Engineer: The target is a carboxypeptidase regulatory-like domain-containing protein from Actinomycetes. The site mixes exposed strand backbone, hydrophobic side chains and charged groups. How does a minibinder satisfy all of them while displacing the water they hold?

The target sequence is MDEQMRGRVVDGAGRGVADATVMVLRAPGPVPDIAAVSDADGRFVFDSLPAGTYRLRAVGPDGRQGEADVTVPGSGEYQEGVIIRLSGPSAHY

The starting binder is PPRRAWAARLEAPDEDDARRAAIAALLARLAELDPDVTEDTINNYDIVIFYMDDEPAKNPGLYVYMFRALRRP

Backbone model:
């Protein structure tokens, strides 16, 4: 059963970061070829992911990056939304 | 509201080759939906290449990139 994974991309002050790209680096099976782009409040969603552990990478519009590991639970378990905090040096893209 | 995009990992010797590989991957993905798609269709997408300097490449002489393709409105 596939589950929705929600989260927020935030900056160092905890403010949501719009237009950040969230990509999957690791997955329990083959890495899906999907990404999410955060909204004005930094929120993102992946609509349908198998249960298991994922590694996500977020890149903000100024090139700062962050990672988080998140476990999508099996049916019947609640998951809190994942927070990906951007930090480190900016990349010019 | 959040937007959905396509993304994948690539290995390439430089960003120019990574961009060419990203375009090819996107065309292949789109062709699964409509076999008449052409490179002109690629112009509807905003393609960004991210160099992944902390990811080891599987193949010698290559570097790891991610691409993201987002359809323009």
């Amino acid at each position: 059963m596939d589950e929705q994974m929600r989260g927020r991309v935030v900056d160092g002050a905890g403010r949501g970061v719009a237009d950040a790209t969230v990509m999957v680096l690791r997955a329990p099976g083959p890495v899906p070829d999907i990404a999410a782009v955060s909204d004005a409040d930094g929120r993102f969603v992946f609509d349908s992911l198998p249960a298991g552990t994922y590694r996500l990478r977020a890149v903000g519009p100024d090139g700062r990056q962050g990672e988080a590991d998140v476990t999508v639970p099996g049916s019947g378990e609640y998951q809190e939304g994942v927070i990906i905090r951007l930090s480190g040096p900016s990349a010019h893209y | 509201p959040p937007r959905r995009a396509w993304a994948a990992r690539l290995e390439a010797p430089d960003e120019d080759d990574a961009r060419r590989a990203a375009i090819a991957a996107l065309l292949a993905r789109l062709a699964e939906l409509d076999p008449d798609v052409t490179e002109d269709t690629i112009n509807n997408y905003d393609i960004v290449i991210f160099y992944m300097d902390d990811e080891p490449a599987k193949n010698p002489g290559l570097y790891v990139y991610m691409f993201r393709a987002l359809r323009r409105p």

Analyst: That depends on where each side chain lands. All structures and binding outcomes here are computed, not measured. Each trial mutates the binder's best version so far, the template, and is compared with it.

Engineer: The first trial is Arg4 to Gln and Trp6 to Tyr, in the binder's first strand. Arg4 grazes target Ile34 and Ala35, and Trp6 grazes target Asp33 and Ile34. Does binding improve, weaken or hold?

Analyst: It likely improves, and this becomes the template. Gln4 hydrogen-bonds to target Asp47, and Tyr6 rests against target Asp33. The shorter side chains may fit this strand edge better, though their contributions can't be separated.

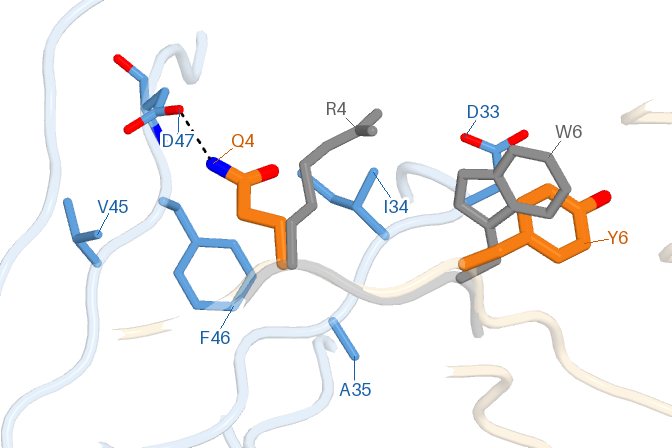
Arg4 to Gln and Trp6 to Tyr near target Asp33, Ile34 and Asp47, with old side chains gray, new ones orange and target residues blue. In every panel, a dashed line is a polar contact in that particular model; the text counts only contacts that most of the models share.

Engineer: What happens with Arg3 to Glu, Asp53 to Leu and Glu55 to Tyr? Arg3 forms a salt bridge with target Asp19 and hydrogen-bonds to the backbone of target Val37 and Ser38. In a loop, Asp53 has no lasting contact and Glu55 pairs with target Arg26.

Analyst: Predicted binding gets far weaker, with no reliable placement of the binder. Glu3 would bring negative charge toward target Asp19, a plausible cause.

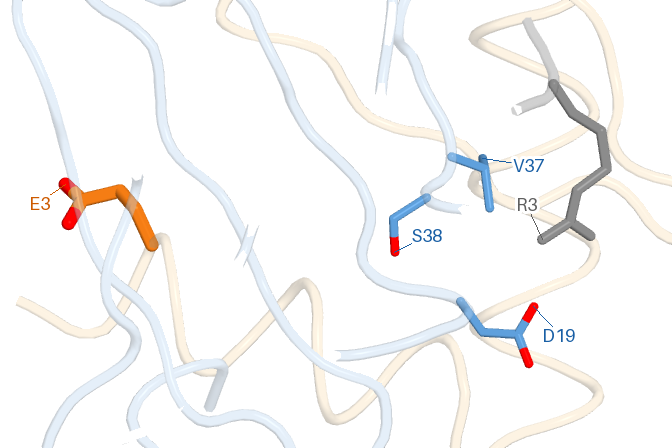
Arg3 to Glu, overlaid on the earlier pose, near target Asp19, Val37 and Ser38.

Engineer: Is binding preserved with Arg3 to Gly and Phe50 to Tyr? Phe50, in the second strand, lies against target Thr21, Met23 and Val59.

Analyst: No, it is predicted to fall sharply. Gly3 keeps only the backbone bond to target Val37, and Tyr50 loses target Thr21. Glycine cannot form a salt bridge, and the added hydroxyl may suit this largely nonpolar patch poorly.

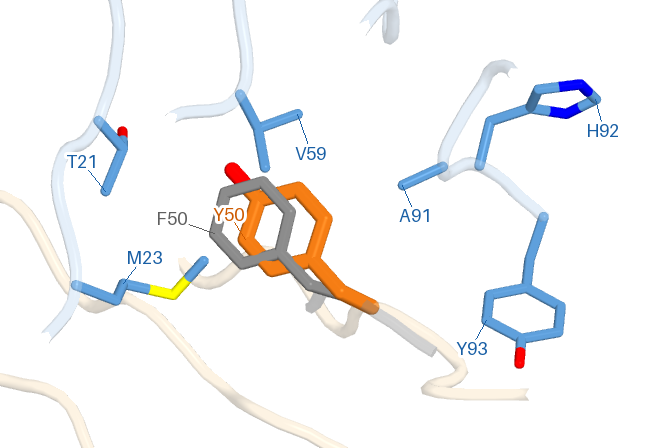
Phe50 to Tyr near target Thr21, Met23 and Val59.

Engineer: Estimate the effect of Ala7 to Pro, Tyr51 to Ser and Asp53 to Asn. Ala7 makes a backbone bond with target Asp33 and touches target Ile34 and Ala35. Tyr51 makes a backbone bond with target His92.

Analyst: They likely impair binding severely, and no dependable complex emerges. Proline lacks an amide hydrogen and distorts strands, so it may disrupt the pairing.

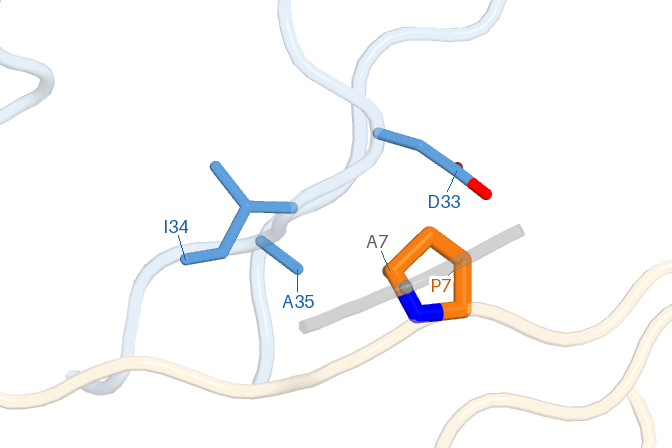
Ala7 to Pro near target Asp33, Ile34 and Ala35.

Engineer: What if we go with Pro2 to Phe, Tyr6 to Lys and Leu70 to Trp? Pro2 nestles against target Asp39, Arg43, Phe44 and Val45. Tyr6 meets target Asp33, and Leu70, in the third strand, meets target Val37.

Analyst: Predicted binding gets much weaker. Phe2 finds no stable contact, Lys6 only brushes target Asp33, and Trp70 still reaches target Val37. Compact proline may fit where a projecting ring cannot.

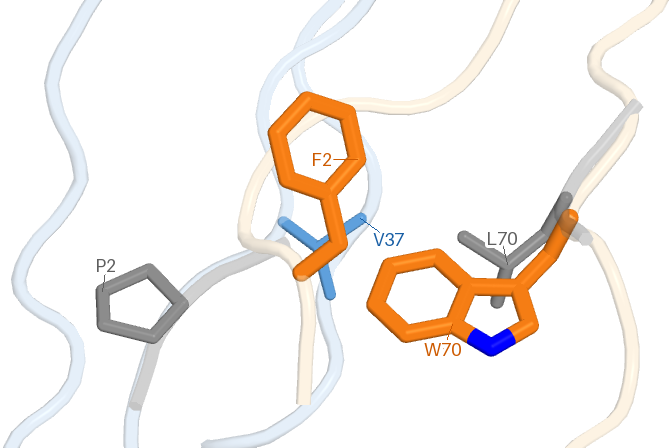
Pro2 to Phe and Leu70 to Trp with target Val37, the old binder overlaid on the new pose.

Engineer: Does binding survive Asp54 to Glu and Glu55 to Asp? Asp54 pairs with target Arg57, close to the like-charged target Glu67, and Glu55 pairs with target Arg26.

Analyst: It is predicted to be reduced. Both acids lose their partners. The charges are unchanged, so side-chain reach probably matters in this loop.

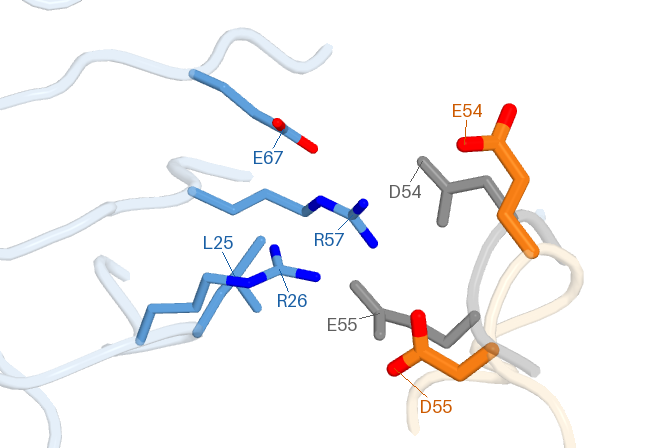
Asp54 to Glu and Glu55 to Asp near target Arg26, Arg57 and Glu67.

Engineer: How would you judge Arg29 to Ile, Phe50 to Val and Asp53 to Thr? Arg29, in the helix, forms a salt bridge with target Asp33. Phe50 covers its patch, and Asp53 is free.

Analyst: They likely impair binding. Ile29 merely touches target Asp33, and Val50 reaches only target Val59. Thr53 gains hydrogen bonds to target Arg57 and Gln65, while binder Asp54 loses its salt bridge. The new bonds apparently don't offset the losses.

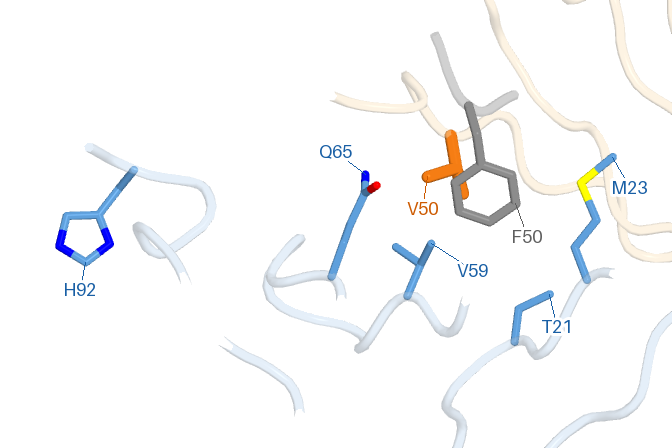
Phe50 to Val near target Thr21, Met23 and Val59.

Engineer: What follows from Ala5 to Phe, Phe50 to Asn and Tyr51 to Phe? Ala5 pairs its backbone with target Ala35, while Phe50 and Tyr51 have their earlier contacts.

Analyst: Predicted binding drops steeply, leaving no trustworthy pose. A ring at position 5 could crowd the paired strands, and Asn50 would put a polar amide on a greasy surface.

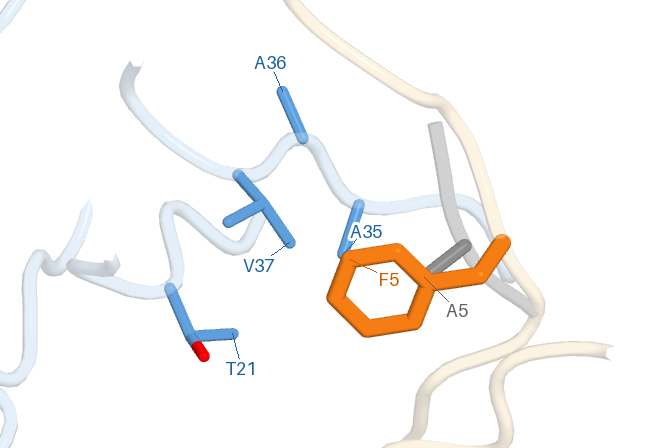
Ala5 to Phe near target Thr21, Ala35 and Val37.

Engineer: Is binding retained with Pro2 to Lys, Ala5 to Asn and Asp53 to Leu? Pro2 sits by target Phe44, Ala5 pairs with target Ala35, and Asp53 has no partner.

Analyst: No, the prediction is far worse, and the binder's position is uncertain. Losing proline's rigidity or enlarging position 5 could unsettle the first strand, but no contacts confirm that.

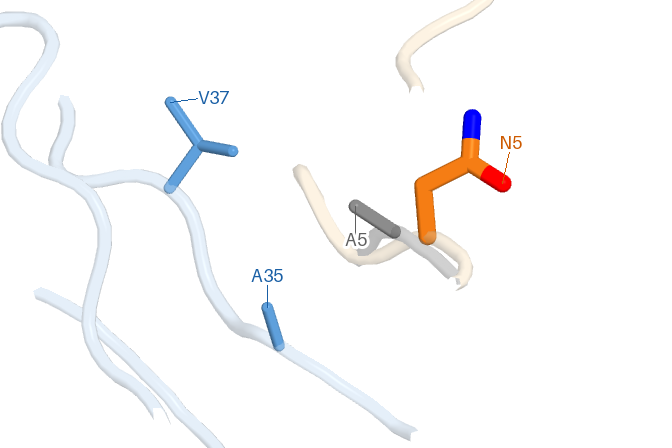
Ala5 to Asn near target Ala35 and Val37.

Engineer: Assess Pro1 to Ala, Tyr51 to Gln and Arg68 to Ser. Pro1 skims target Asp39, Tyr51 bonds to target His92, and Arg68, in the third strand, lies on target Thr21.

Analyst: They likely impair binding greatly. Ser68 hydrogen-bonds to target Thr21 and touches target Met23, but Ala1 and Gln51 contribute little contact. The binder shifts, pulling Pro2 off target Asp39, Arg43 and Phe44. Arginine's long chain may help hold the original alignment.

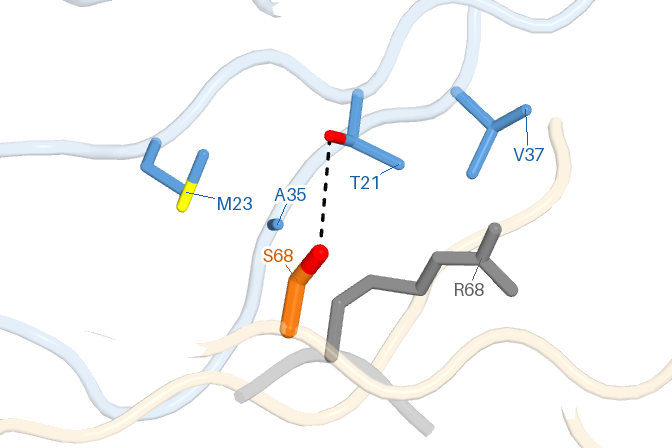
Arg68 to Ser near target Thr21 and Met23.

Engineer: What happens with Pro2 to Glu, Arg29 to Gln and Phe50 to Met? Pro2's neighbors include target Asp39, Arg29 pairs with target Asp33, and Phe50 spans target Thr21, Met23 and Val59.

Analyst: Predicted binding gets far weaker. Glu2 sits near target Asp39, Gln29 disengages, and Met50 misses target Met23. Charge repulsion and thinner hydrophobic cover may both contribute.

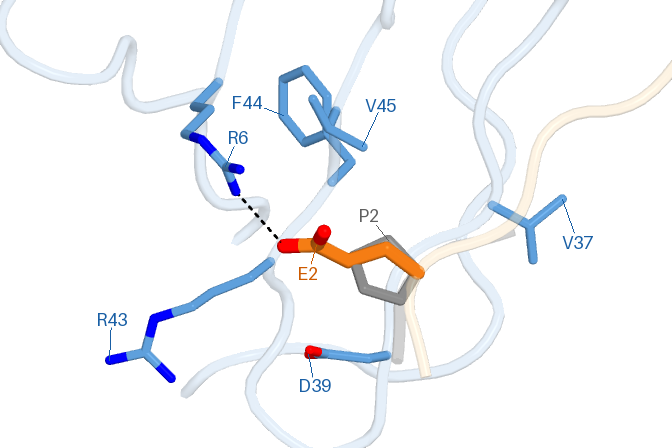
Pro2 to Glu near target Asp39, Phe44 and Val45.

Engineer: Is binding preserved with Arg29 to Tyr and Met66 to Ile? Arg29 has its salt bridge, and Met66, in the third strand, touches target Met23.

Analyst: Yes, it is predicted to be essentially preserved, though the template stays. Ile66 keeps target Met23, while Tyr29 loses target Asp33. That salt bridge seems dispensable, unless gains such as binder Arg9 bonding to target Leu25's backbone compensate.

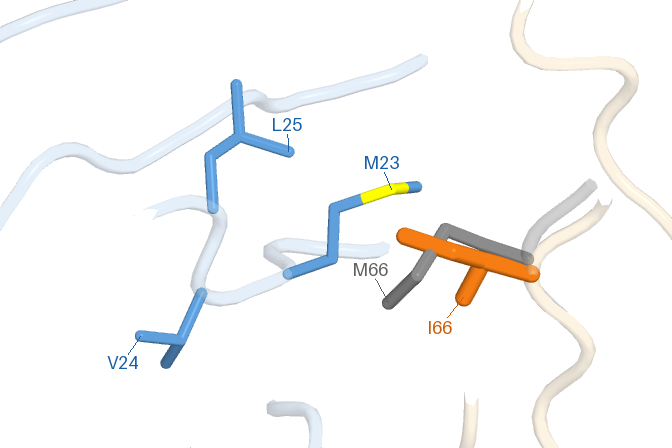
Met66 to Ile near target Met23 and Leu25.

Engineer: Estimate the effect of binder Ala7 to Ile, Ala8 to Lys and Asp34 to Asn. Ala7 lies along target Asp33 to Ala35, and the other two make no lasting contact.

Analyst: They likely improve binding, and this becomes the template. Ile7 keeps alanine's contacts and adds target Met23, while Lys8 and Asn34 stay unengaged. Branched, hydrophobic isoleucine suits a strand and is the probable contributor, though it isn't tested alone. Binder Tyr51 and Glu55 lose their bonds to target His92 and Arg26, so those look optional.

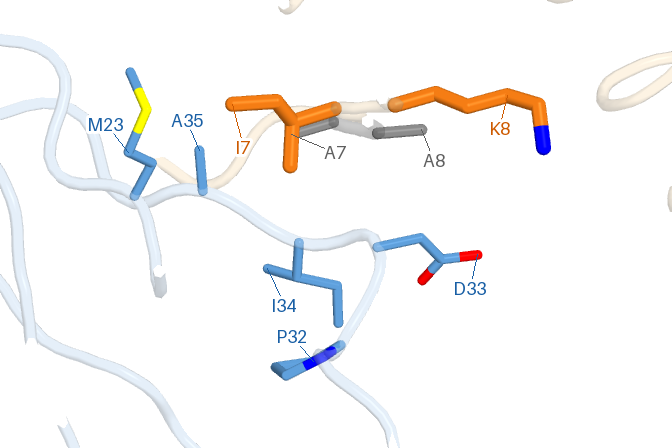
Ala7 to Ile and Ala8 to Lys near target Met23, Asp33, Ile34 and Ala35.

Engineer: What if we take Pro1 to Gly, Arg3 to Lys and Met66 to Phe? Pro1 skims target Asp39, Arg3 engages target Asp19, Val37 and Ser38, and Met66 meets target Met23.

Analyst: Predicted binding gets weaker. Lys3 keeps only the backbone bond to target Val37. Gly1 still skims target Asp39, and Phe66 just grazes target Met23. Lysine may lack the reach and spread of hydrogen-bond donors that arginine offers.

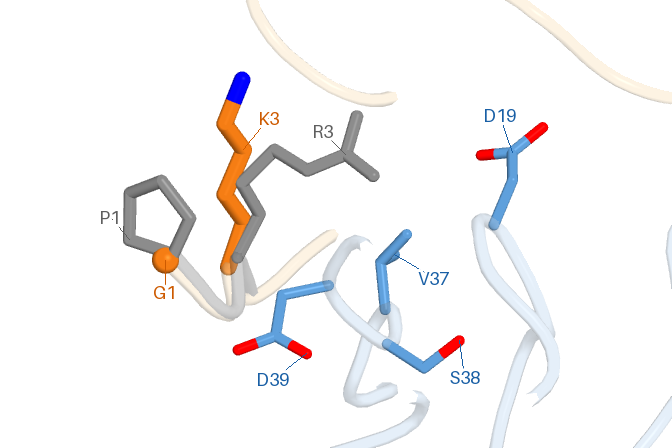
Arg3 to Lys and Pro1 to Gly near target Asp19, Val37, Ser38 and Asp39.

Engineer: Does binding hold with Pro2 to Ala, Tyr6 to Lys and Arg68 to Ile? Pro2 sits by target Phe44, Tyr6 rests on target Asp33, and Arg68 now also hydrogen-bonds to target Thr21.

Analyst: No, it is predicted to fall heavily, with no credible pose. Isoleucine cannot supply that bond and alanine may loosen the terminus, but the cause is unresolved.

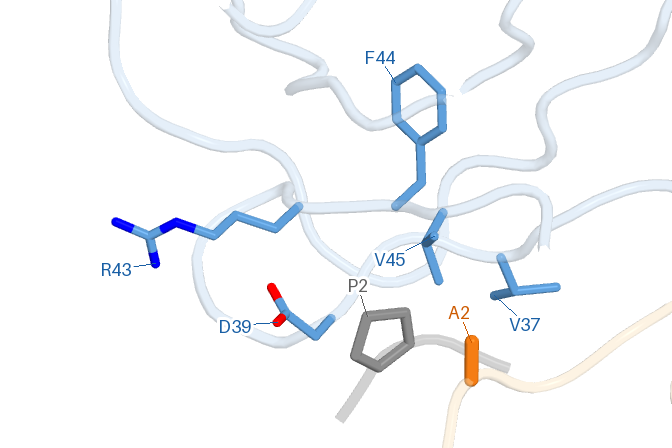
Pro2 to Ala near target Asp39, Arg43, Phe44 and Val45.

Engineer: Judge Gln4 to Asn, Phe50 to Met and Arg68 to Lys. Gln4 touches target Ile34 and bonds to target Asp47, while Phe50 and Arg68 both meet target Thr21.

Analyst: They likely impair binding badly. The shorter Asn4 trades target Asp47 for the backbone of target Val45. Lys68 keeps arginine's contacts, but Met50 only brushes target Met23 and His92. A flexible chain probably covers the patch less well than a flat ring.

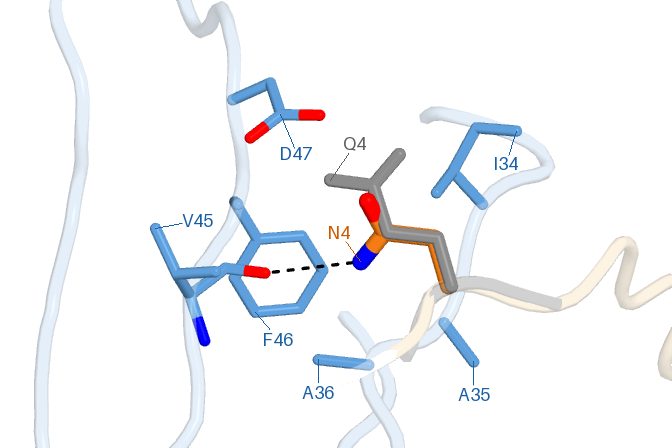
Gln4 to Asn near target Ile34, Val45 and Asp47.

Engineer: What comes of Phe50 to Tyr, Asp54 to Tyr and Leu70 to Phe? Phe50 covers its patch, Asp54 pairs with target Arg57, and Leu70 touches target Val37.

Analyst: Predicted binding gets much weaker. Tyr50 hydrogen-bonds to target Thr21 but leaves target Met23. Tyr54 bonds to target Arg57 and Gln65, and Phe70 loses target Val37. First-strand contacts also slip, suggesting the larger groups disturb the overall fit.

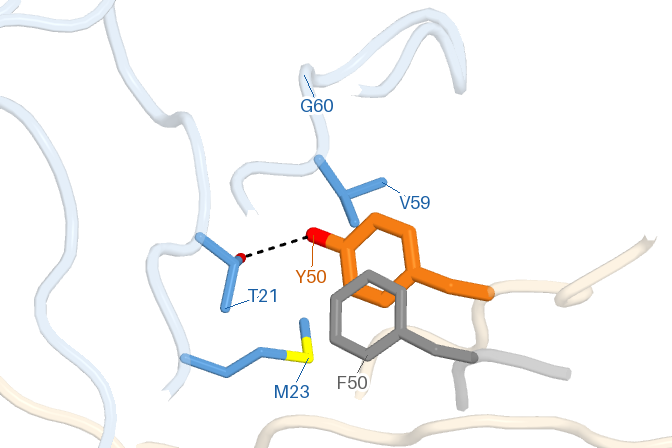
Phe50 to Tyr near target Thr21, Met23 and Val59.

Engineer: Is binding preserved with just Arg3 to Lys and Met66 to Phe? Arg3 holds target Asp19, Val37 and Ser38, and Met66 touches target Met23.

Analyst: No, it is predicted to be reduced, so this pair is costly even with Pro1 intact. Phe66 keeps target Met23, while Lys3 again retains only its backbone bond. That points to the missing arginine, without isolating it.

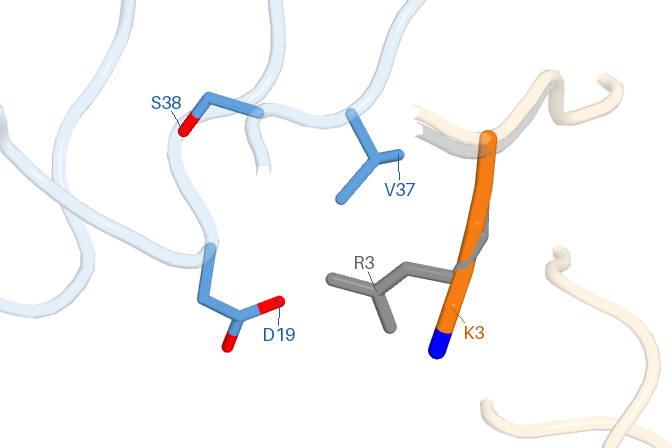
Arg3 to Lys near target Asp19, Val37 and Ser38.

Engineer: Which design is best overall?

Analyst: The template carrying Gln4, Tyr6, Ile7, Lys8 and Asn34. It has a confidently modelled interface and is predicted to bind far better than the start.

Its sequence is PPRQAYIKRLEAPDEDDARRAAIAALLARLAELNPDVTEDTINNYDIVIFYMDDEPAKNPGLYVYMFRALRRP

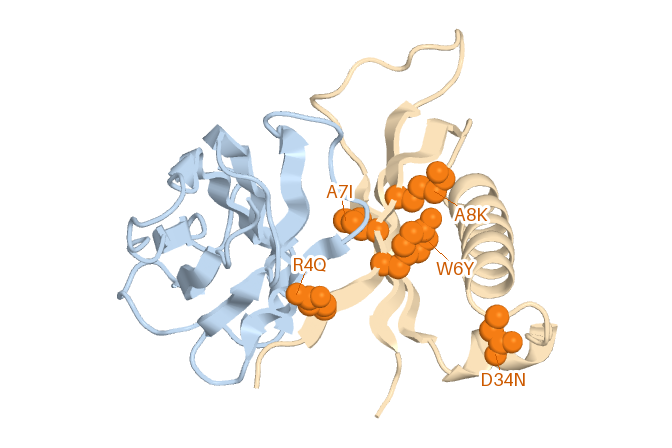
The final complex, target pale blue and binder pale orange, with side chains that differ from the start as orange spheres.

Engineer: So what does this target want from a binder?

Analyst: The predictions favor a strand whose positions 3, 5 and 7 pair with the backbone of target Val37, Ala35 and Asp33. Along it, they favor compact Pro2, Arg3 for target Asp19 and Ser38, Gln4 reaching target Asp47, small Ala5, Tyr6 on target Asp33 and hydrophobic Ile7.

Beside that strand, they favor nonpolar cover of target Met23 by Phe50 and an aliphatic residue at 66, with Leu70 on target Val37, Arg68 on target Thr21 and Asp54 facing target Arg57. Binder position 29 appears more tolerant.

Since the mutations come in groups, individual blame remains an inference. Still, the predictions argue against replacing Pro2, Arg3 or Phe50, enlarging position 5, putting proline in the pairing strand, or placing acids near target Asp19 and Asp39.